# Reading an Interface: A Three-Helix Minibinder on a BFN Domain

## The target and its site

The target is a BFN domain-containing protein from Acidobacteriota, a family named for bifunctional nucleases. Every structure and every effect on binding described here comes from a prediction model, not from a laboratory test.

Target sequence: MSENTEAPAAQLEVEIRGLILDPVSNTPIVILKKSDENLFLPIWIGIFEANAIALQLEGVATPRPMTHDLLRSVIAALGARVEGITVHSLVESTFHARILVRAADGHLCEIDARPSDAIALALRCQAPIHVAAAVFREAHAVDFREGEDEEARLREWLESLTPEQLGKYKM

The binder is a 78-residue minibinder with three helices.

Starting binder sequence: SANEEFLKKEYKEFVAEVENNGFSRAELLKEFKKLVRKMLRRLDKVKDKKERKRMFNLIIMIPVLALAFLADYIKRHQ

Predicted starting complex, target first:
Amino acid sequence: MSENTEAPAAQLEVEIRGLILDPVSNTPIVILKKSDENLFLPIWIGIFEANAIALQLEGVATPRPMTHDLLRSVIAALGARVEGITVHSLVESTFHARILVRAADGHLCEIDARPSDAIALALRCQAPIHVAAAVFREAHAVDFREGEDEEARLREWLESLTPEQLGKYKM
Amino acid sequence: SANEEFLKKEYKEFVAEVENNGFSRAELLKEFKKLVRKMLRRLDKVKDKKERKRMFNLIIMIPVLALAFLADYIKRHQ
């Protein structure tokens, strides 16, 4: 949404590639992917928030509203809507996000949030998810295009990778 | 599943090997390629379509984790 983008700082639309447990720490990781490129951003998140995200990704209904369902309902009951979320900065190894909420009177509110909570809410509201370009700038792409040749593309990428590229991926 | 446990074990061994050695960037790349190749060789043995798809999804995501780990390792050892 170009009109809602801050000055020249680009916000890149992302999709959730998936969730995985870090085998070393047993900490959940959400992996975000830039929609039109093979740029990935892993974010370590909490177990409860990972479950909230997983439920939405898998389309699993719960018998009672969970925390993020309740949050969506409260926002709606106040006549507001979630317009989007952005993971906008990395400060002291912690990712920061904001939730963009349009109040009933048309006023735009920016609410500080953990990326995990912002994502869980955005999925429930079907709101776009963005990452600031500065956060993404040193992520390196793997070409995992959908389709029958994904394995071949991974093998090809692997053979083209150089030692200099190893230092450019950020957590 | 046994295949998923294999992938997790290989990643843990990769991290341990890197942490326990003073690898150059070229050596880190070699270890990374060895990891991915081991995972792909294991995938080639899987015939069940559901299990193969689940494994391939992990094989895509684990290299992302490994690259992030290596970038952090390189930064710590500059």
């Amino acid at each position: 949404m170009s009109e809602n983008t801050e000055a020249p700082a680009a916000q890149l639309e992302v999709e959730i590639r998936g969730l995985i447990l870090d085998p070393v720490s047993n900490t959940p990781i959400v992996i975000l992917k830039k929609s039109d490129e093979n740029l990935f951003l892993p974010i370590w998140i909490g177990i409860f928030e990972a479950n909230a995200i997983a439920l939405q990704l898998e389309g699993v209904a719960t018998p009672r509203p969970m925390t993020h369902d309740l949050l969506r309902s409260v926002i709606a009951a106040l006549g507001a809507r979630v317009e989007g979320i952005t993971v906008h900065s990395l400060v002291e190894s912690t990712f920061h996000a904001r939730i963009l909420v349009r109040a009933a009177d048309g006023h735009l509110c920016e609410i500080d949030a953990r990326p995990s909570d912002a994502i869980a809410l955005a999925l429930r509201c079907q709101a776009p998810i963005h990452v600031a370009a500065a956060v993404f700038r040193e992520a390196h792409a793997v070409d995992f295009r959908e389709g029958e040749d994904e394995e071949a593309r991974l093998r090809e990428w692997l053979e083209s990778l150089t030692p200099e590229q190893l230092g450019k991926y950020k957590m | 599943s046994a295949n998923e446990e294999f992938l997790k074990k290989e990643y843990k061994e990769f991290v341990a090997e890197v942490e326990n050695n003073g690898f150059s960037r070229a050596e880190l790349l070699k270890e990374f390629k060895k990891l991915v190749r081991k995972m792909l060789r294991r995938l080639d043995k899987v015939k069940d379509k559901k299990e193969r798809k689940r494994m391939f999804n992990l094989i895509i995501m684990i290299p992302v984790l490994a690259l992030a780990f290596l970038a952090d390792y390189i930064k710590r050892h500059q």

In the starting model, binder helix 1 rests on the target's Pro23 and Val24, in a loop. Helix 2 runs along target helical residues, including Arg155, Trp157, Leu158 and Glu159. Helix 3 covers target strand residues such as Ile20, Ile31, Phe40 and Pro42. The site is therefore largely nonpolar, with charged residues among the greasy ones. The starting design is the first current lead.

## Helices 2 and 3 over the strands and the C-terminal helices

Leu40 to Phe with Met61 to Asp: keep or toss, binding-wise?

Prediction: Toss; binding worsens. In the current lead, Leu40 on helix 2 lies against the target's Arg155, and Met61 on helix 3 covers Gly18 and Ile31. The model cannot place this variant reliably, so its new contacts are unknown. Asp61 would put a charge against a nonpolar patch, a likely cost, though the pair is not separated.

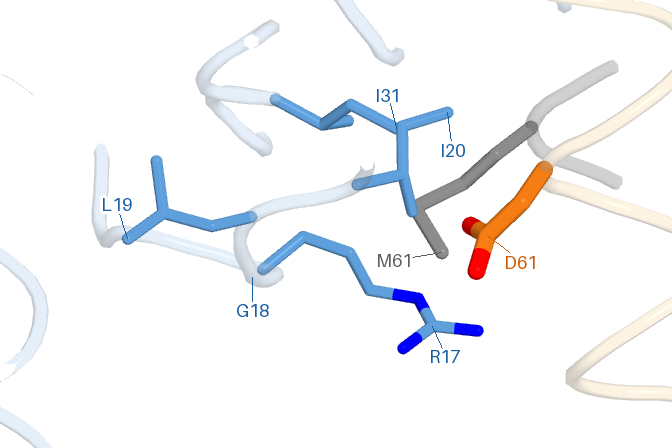
Close-up of Met61 to Asp, with the old side chain gray, the new one orange, and target residues including Gly18, Ile20 and Ile31 blue. Here and below, any dashes link polar atoms that lie close in one sampled model; the discussion ignores those that don't recur across predictions.

Relative to the current lead, is the variant with Leu29 to Phe, Val36 to Ile and Asn57 to Lys a tighter or a looser binder of the target?

Prediction: Looser. Leu29 and Val36 sit on helix 2, where Leu29 touches the target's Leu161, Thr162, Pro163 and Leu166, and Val36 touches Leu158. On helix 3, Asn57 hydrogen-bonds to the target's Arg17. Again the model offers no trustworthy placement. Lys57 could repel Arg17, since both are positive, but three changes share the result.

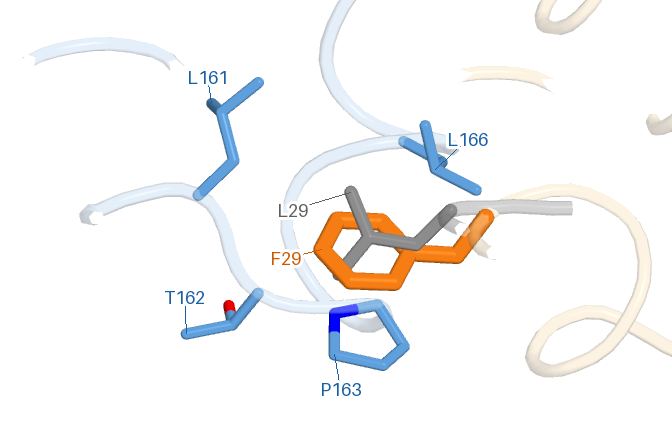
Close-up of Leu29 to Phe, with the target's Leu161, Thr162, Pro163 and Leu166.

Which direction does binding move with Arg37 to Phe, Leu65 to Met and Ala71 to Phe together?

Prediction: Downward. Helix 2's Arg37 forms a salt bridge with the target's Glu159. On helix 3, Leu65 lies against Ile20, Ile29 and Trp44, and Ala71 meets Tyr169. The variant's own contacts cannot be read with confidence. Phe37 has no charge to pair with Glu159, which may contribute; the separate effects of the other two changes stay unknown.

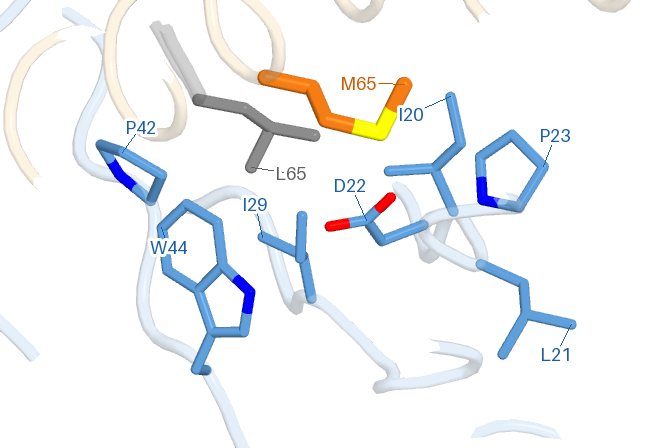
Close-up of Leu65 to Met, with target residues including Ile20, Ile29 and Trp44.

Tell me whether the variant with Phe56 to Tyr, Asn57 to Tyr and Leu65 to Glu gains or loses affinity for the target.

Prediction: It loses affinity. All three positions are on helix 3. In the current lead, Phe56 rests on the target's Glu150 and Glu151, Asn57 bonds to Arg17, and Leu65 covers Ile20, Ile29 and Trp44. The new arrangement is too uncertain to describe. A charged Glu65 among those nonpolar target residues is a plausible part of the problem, not a proven one.

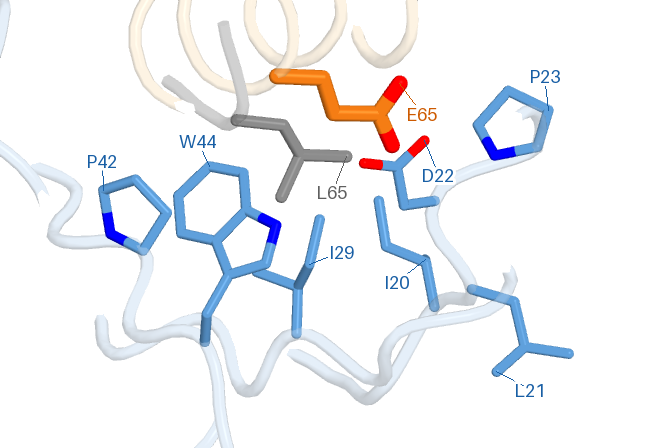
Close-up of Leu65 to Glu, with target residues including Ile20, Ile29 and Trp44.

True or false: compared with the current lead, Phe32 to Gln with Ile62 to Met changes binding to the target very little.

Prediction: False; binding deteriorates. Phe32, on helix 2, sits against the target's Trp157, Leu158 and Leu161, while Ile62, on helix 3, only grazes Ile20. The model gives no dependable pose for the variant. Gln32 is polar and lacks an aromatic ring, so it probably suits this nonpolar trio less well, although Met62 arrives with it.

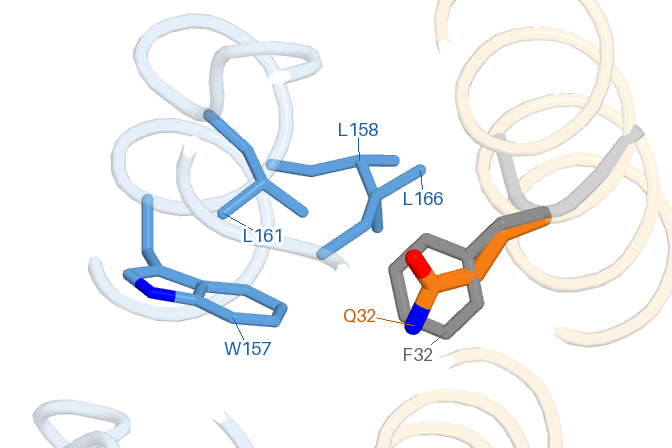
Close-up of Phe32 to Gln, laid onto the earlier design's pose, with the target's Trp157, Leu158, Leu161 and Leu166.

## From Phe40 and Pro42 to Pro163

Ala16 to Glu with Val64 to Ile: keep or toss, binding-wise?

Prediction: Keep; binding improves by a large margin, and both changes enter the current lead. Position 16, on helix 1, has no steady target contact before or after. On helix 3, Val64 touches the target's Phe40 and Pro42; Ile64 keeps both and adds Val142. Elsewhere, Arg25 gains a hydrogen bond to the backbone of the target's Glu164, while Leu43 lets go of Glu151. The slightly larger nonpolar Ile64 may help, but Glu16 is not tested apart from it.

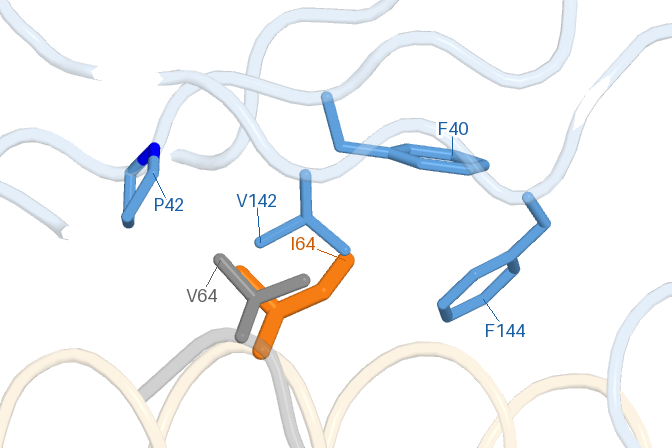
Close-up of Val64 to Ile, with the target's Phe40, Pro42, Val142 and Phe144.

Relative to the current lead, is the variant with Leu29 to Ala and Leu58 to Met a tighter or a looser binder of the target?

Prediction: Looser, by a large margin, so the current lead stands. On helix 2, Leu29 reaches the target's Leu161, Thr162, Pro163 and Leu166; the smaller Ala29 keeps only Pro163. On helix 3, Leu58 has no steady contact, and Met58 merely grazes Ile20. Lost nonpolar cover at position 29 may matter, but Lys33 gains contacts with the target's Leu161, and the contact changes do not account for so large a drop.

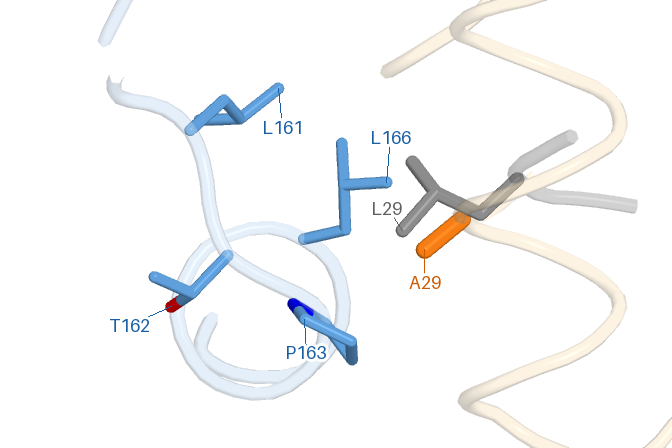
Close-up of Leu29 to Ala, with the target's Leu161, Thr162, Pro163 and Leu166.

Which direction does binding move with Leu29 to Ala, Pro63 to Ile and Ala68 to Arg together?

Prediction: Upward, and all three changes join the current lead. Ala29 again keeps only the target's Pro163. On helix 3, Pro63 touches nothing steadily, whereas Ile63 reaches Leu154 and Trp157. Arg68 holds the same target neighbors as Ala68, Trp44 and Met171. New nonpolar contact from Ile63 may outweigh what Ala29 gives up, though the trio cannot prove it.

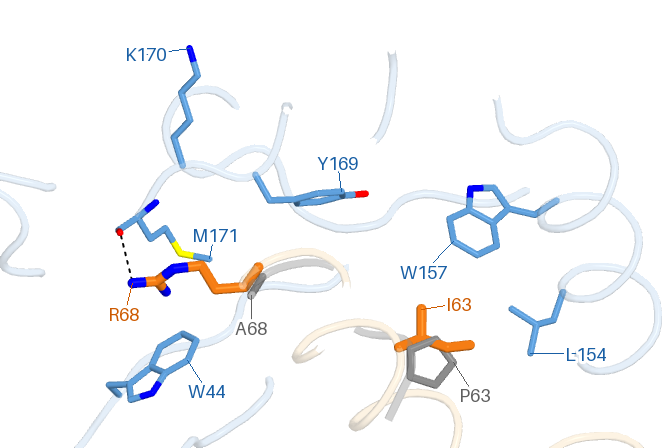
Close-up of Ala68 to Arg and Pro63 to Ile, with target residues including Trp44, Leu154, Trp157 and Met171.

Tell me whether the Ile64 to Tyr variant gains or loses affinity for the target.

Prediction: It loses affinity, and Ile64 stays. This helix 3 residue touches the target's Ile31, Phe40, Pro42 and Val142. Tyr64 drops Ile31, adds Met171, and hydrogen-bonds to the backbone of Phe40 and Val142. Those extra bonds do not rescue the variant; the bulkier, more polar side chain may simply fit this nonpolar patch less well.

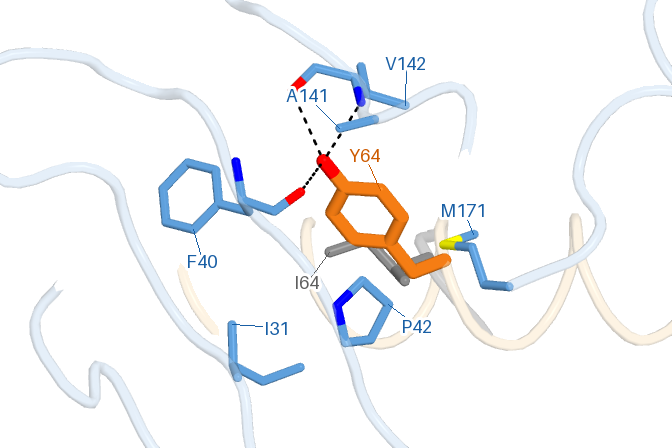
Close-up of Ile64 to Tyr, with target residues including Ile31, Phe40, Pro42, Val142 and Met171.

## Helix 2 and the Glu150–Glu151 stretch

True or false: compared with the current lead, Lys33 to Glu with Leu40 to Tyr and Phe56 to His changes binding to the target very little.

Prediction: False; binding deteriorates greatly, and none of the changes is kept. On helix 2, Lys33 hydrogen-bonds to the backbone of the target's Leu158 and Leu161, and Leu40 lies on Arg155. On helix 3, Phe56 touches Glu150, Glu151 and Leu154. The binder shifts, and all three new side chains lack steady target contact. Reversing Lys33's charge beside a glutamate-rich target helix is a likely contributor, but the blame is shared.

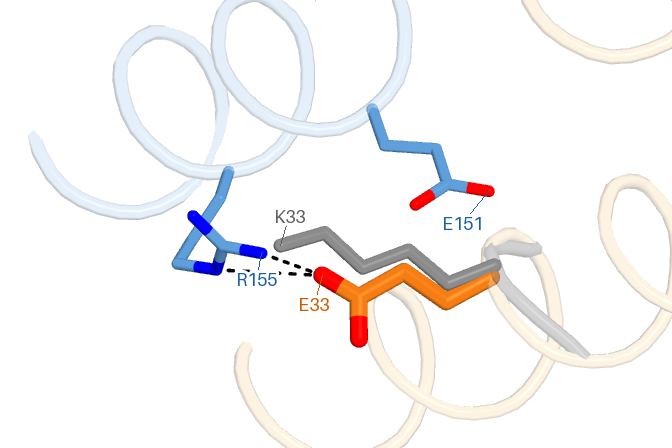
Close-up of Lys33 to Glu, the old binder laid onto the new pose, with the target's Glu151 and Arg155.

Phe56 to Leu: keep or toss, binding-wise?

Prediction: Either. Binding is essentially unaffected, and the current lead retains Phe56. Leu56 still meets the target's Glu151 but leaves Glu150 and Leu154. Lys33 also loses its hydrogen bond to the backbone of Leu158. The contacts alone would suggest a loss; perhaps keeping a nonpolar side chain here is enough.

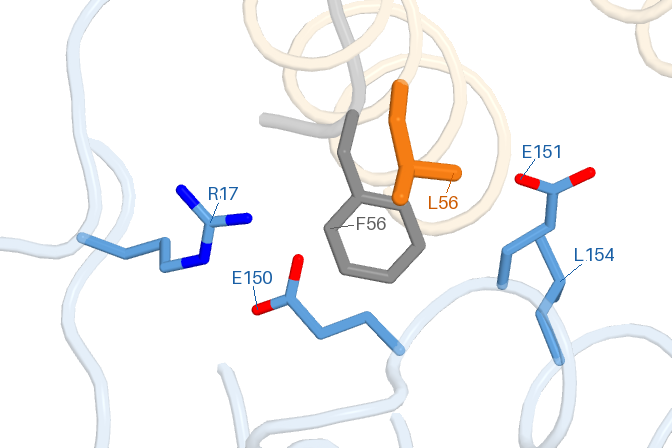
Close-up of Phe56 to Leu, with the target's Arg17, Glu150, Glu151 and Leu154.

## The edges at Pro23 and His140

Relative to the current lead, is the Lys12 to Val variant a tighter or a looser binder of the target?

Prediction: Neither; affinity roughly matches the current lead, which keeps Lys12. This helix 1 residue lies on the target's Pro23, and Val12 does the same. Lys12 has no charged partner on the target here, which may be why losing its charge costs little.

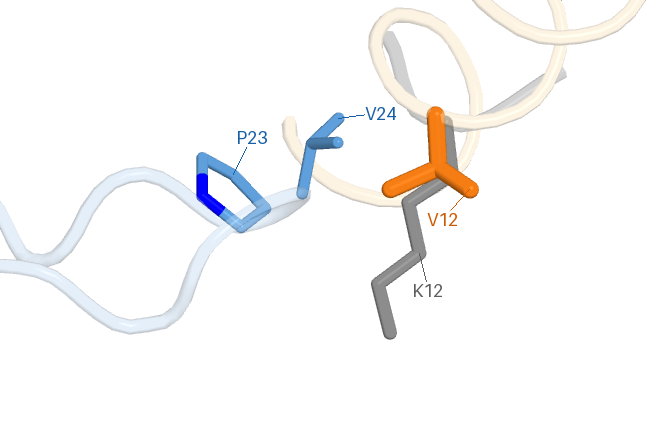
Close-up of Lys12 to Val, with the target's Pro23 and Val24.

Which direction does binding move with Arg68 to Ala?

Prediction: Upward, and Ala68 enters the current lead, restoring the starting residue. On helix 3, Arg68 touches the target's Trp44 and Met171; Ala68 leaves both and meets His140. Leu67 also reaches His140, and Lys12 regains Val24. This single change suggests that the long, charged Arg68 is a burden here, despite having arrived in a successful trio.

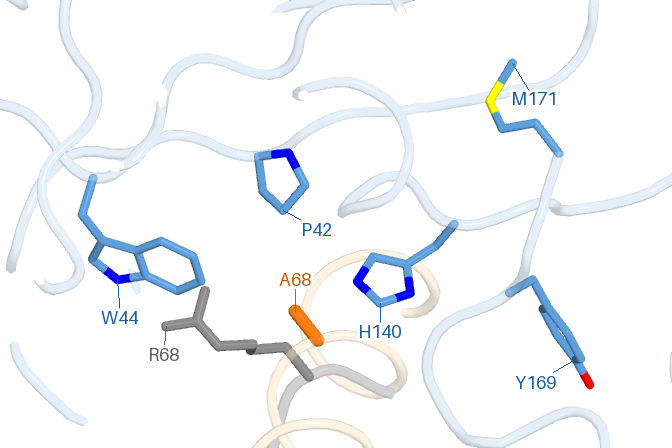
Close-up of Arg68 to Ala, with target residues including Trp44, His140 and Met171.

## Helix 2 beside Trp157 and Leu158

Tell me whether the Phe32 to Tyr variant gains or loses affinity for the target.

Prediction: It loses affinity, by a large margin, so Phe32 remains. Tyr32 still touches the target's Trp157, Leu158 and Leu161, exactly as Phe32 does, so the contacts do not explain the drop. The added polar hydroxyl in a nonpolar setting is a reasonable suspect.

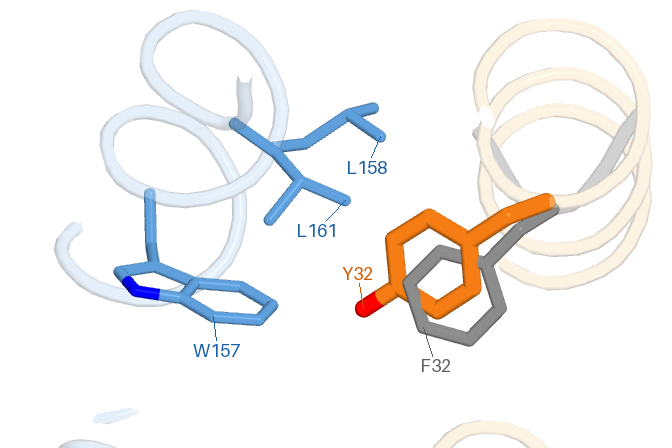
Close-up of Phe32 to Tyr, with the target's Trp157, Leu158 and Leu161.

True or false: compared with the current lead, Lys33 to Trp with Phe56 to Asn changes binding to the target very little.

Prediction: False; binding deteriorates greatly, and neither change is kept. Lys33's bonds to the backbone of the target's Leu158 and Leu161 vanish, and Trp33 lands on Glu150 instead. Asn56 makes no steady contact. The binder shifts, with Lys12 and Arg25 losing their proline contacts. Trp33 lacks the positive charge of Lys33, which may matter, but the two changes are not separated.

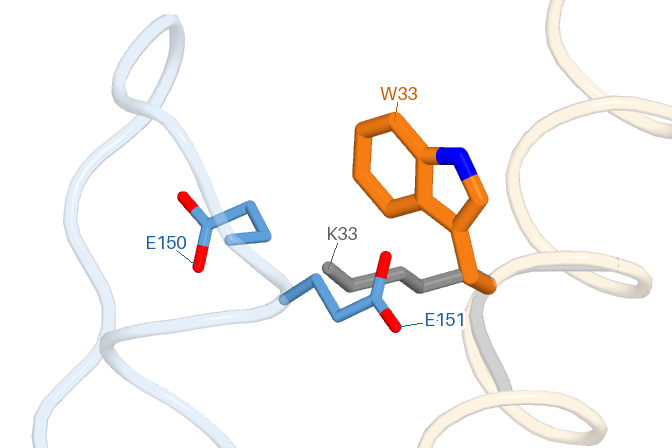
Close-up of Lys33 to Trp, the old binder laid onto the new pose, with the target's Glu150 and Glu151.

## What this target wants from a binder

The overall best is the lead that carries Glu16, Ala29, Ile63 and Ile64, with Ala68 as at the start. It is predicted to bind far better than the starting design.

Final binder sequence: SANEEFLKKEYKEFVEEVENNGFSRAELAKEFKKLVRKMLRRLDKVKDKKERKRMFNLIIMIIILALAFLADYIKRHQ

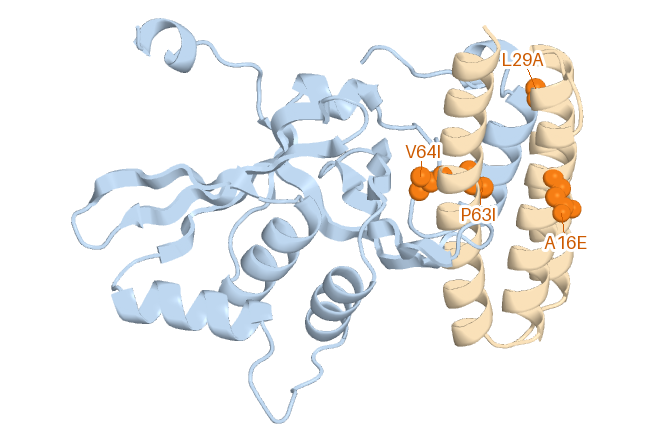
The whole final complex, target pale blue and binder pale orange, with side chains that differ from the start shown as orange spheres.

The predictions favor a nonpolar core with charge placed selectively. Position 32 wants Phe against the target's Trp157, Leu158 and Leu161: Tyr alone is predicted to be costly, and Gln fares badly in a pair. Position 64 favors Ile over Tyr beside Phe40 and Pro42; its advantage over Val is less certain, because Glu16 came along. Ile63 adds contact with Leu154 and Trp157, though its benefit is not isolated.

Lys33 appears worth keeping for its bonds to the target's backbone, since both replacements fail, each in company. Arg37 opposite Glu159 also merits caution, on the evidence of one mixed variant. Position 56 tolerates Phe or Leu, while Tyr, His and Asn appear only in losing combinations. Position 12 accepts Lys or Val, and position 68 prefers small Ala to Arg.

Avoid putting charge at positions 61 and 65, which face nonpolar strand residues; that advice rests on combined changes and on chemistry. Position 29 remains open: Ala appears in both a losing and a winning combination, so its own effect is unresolved.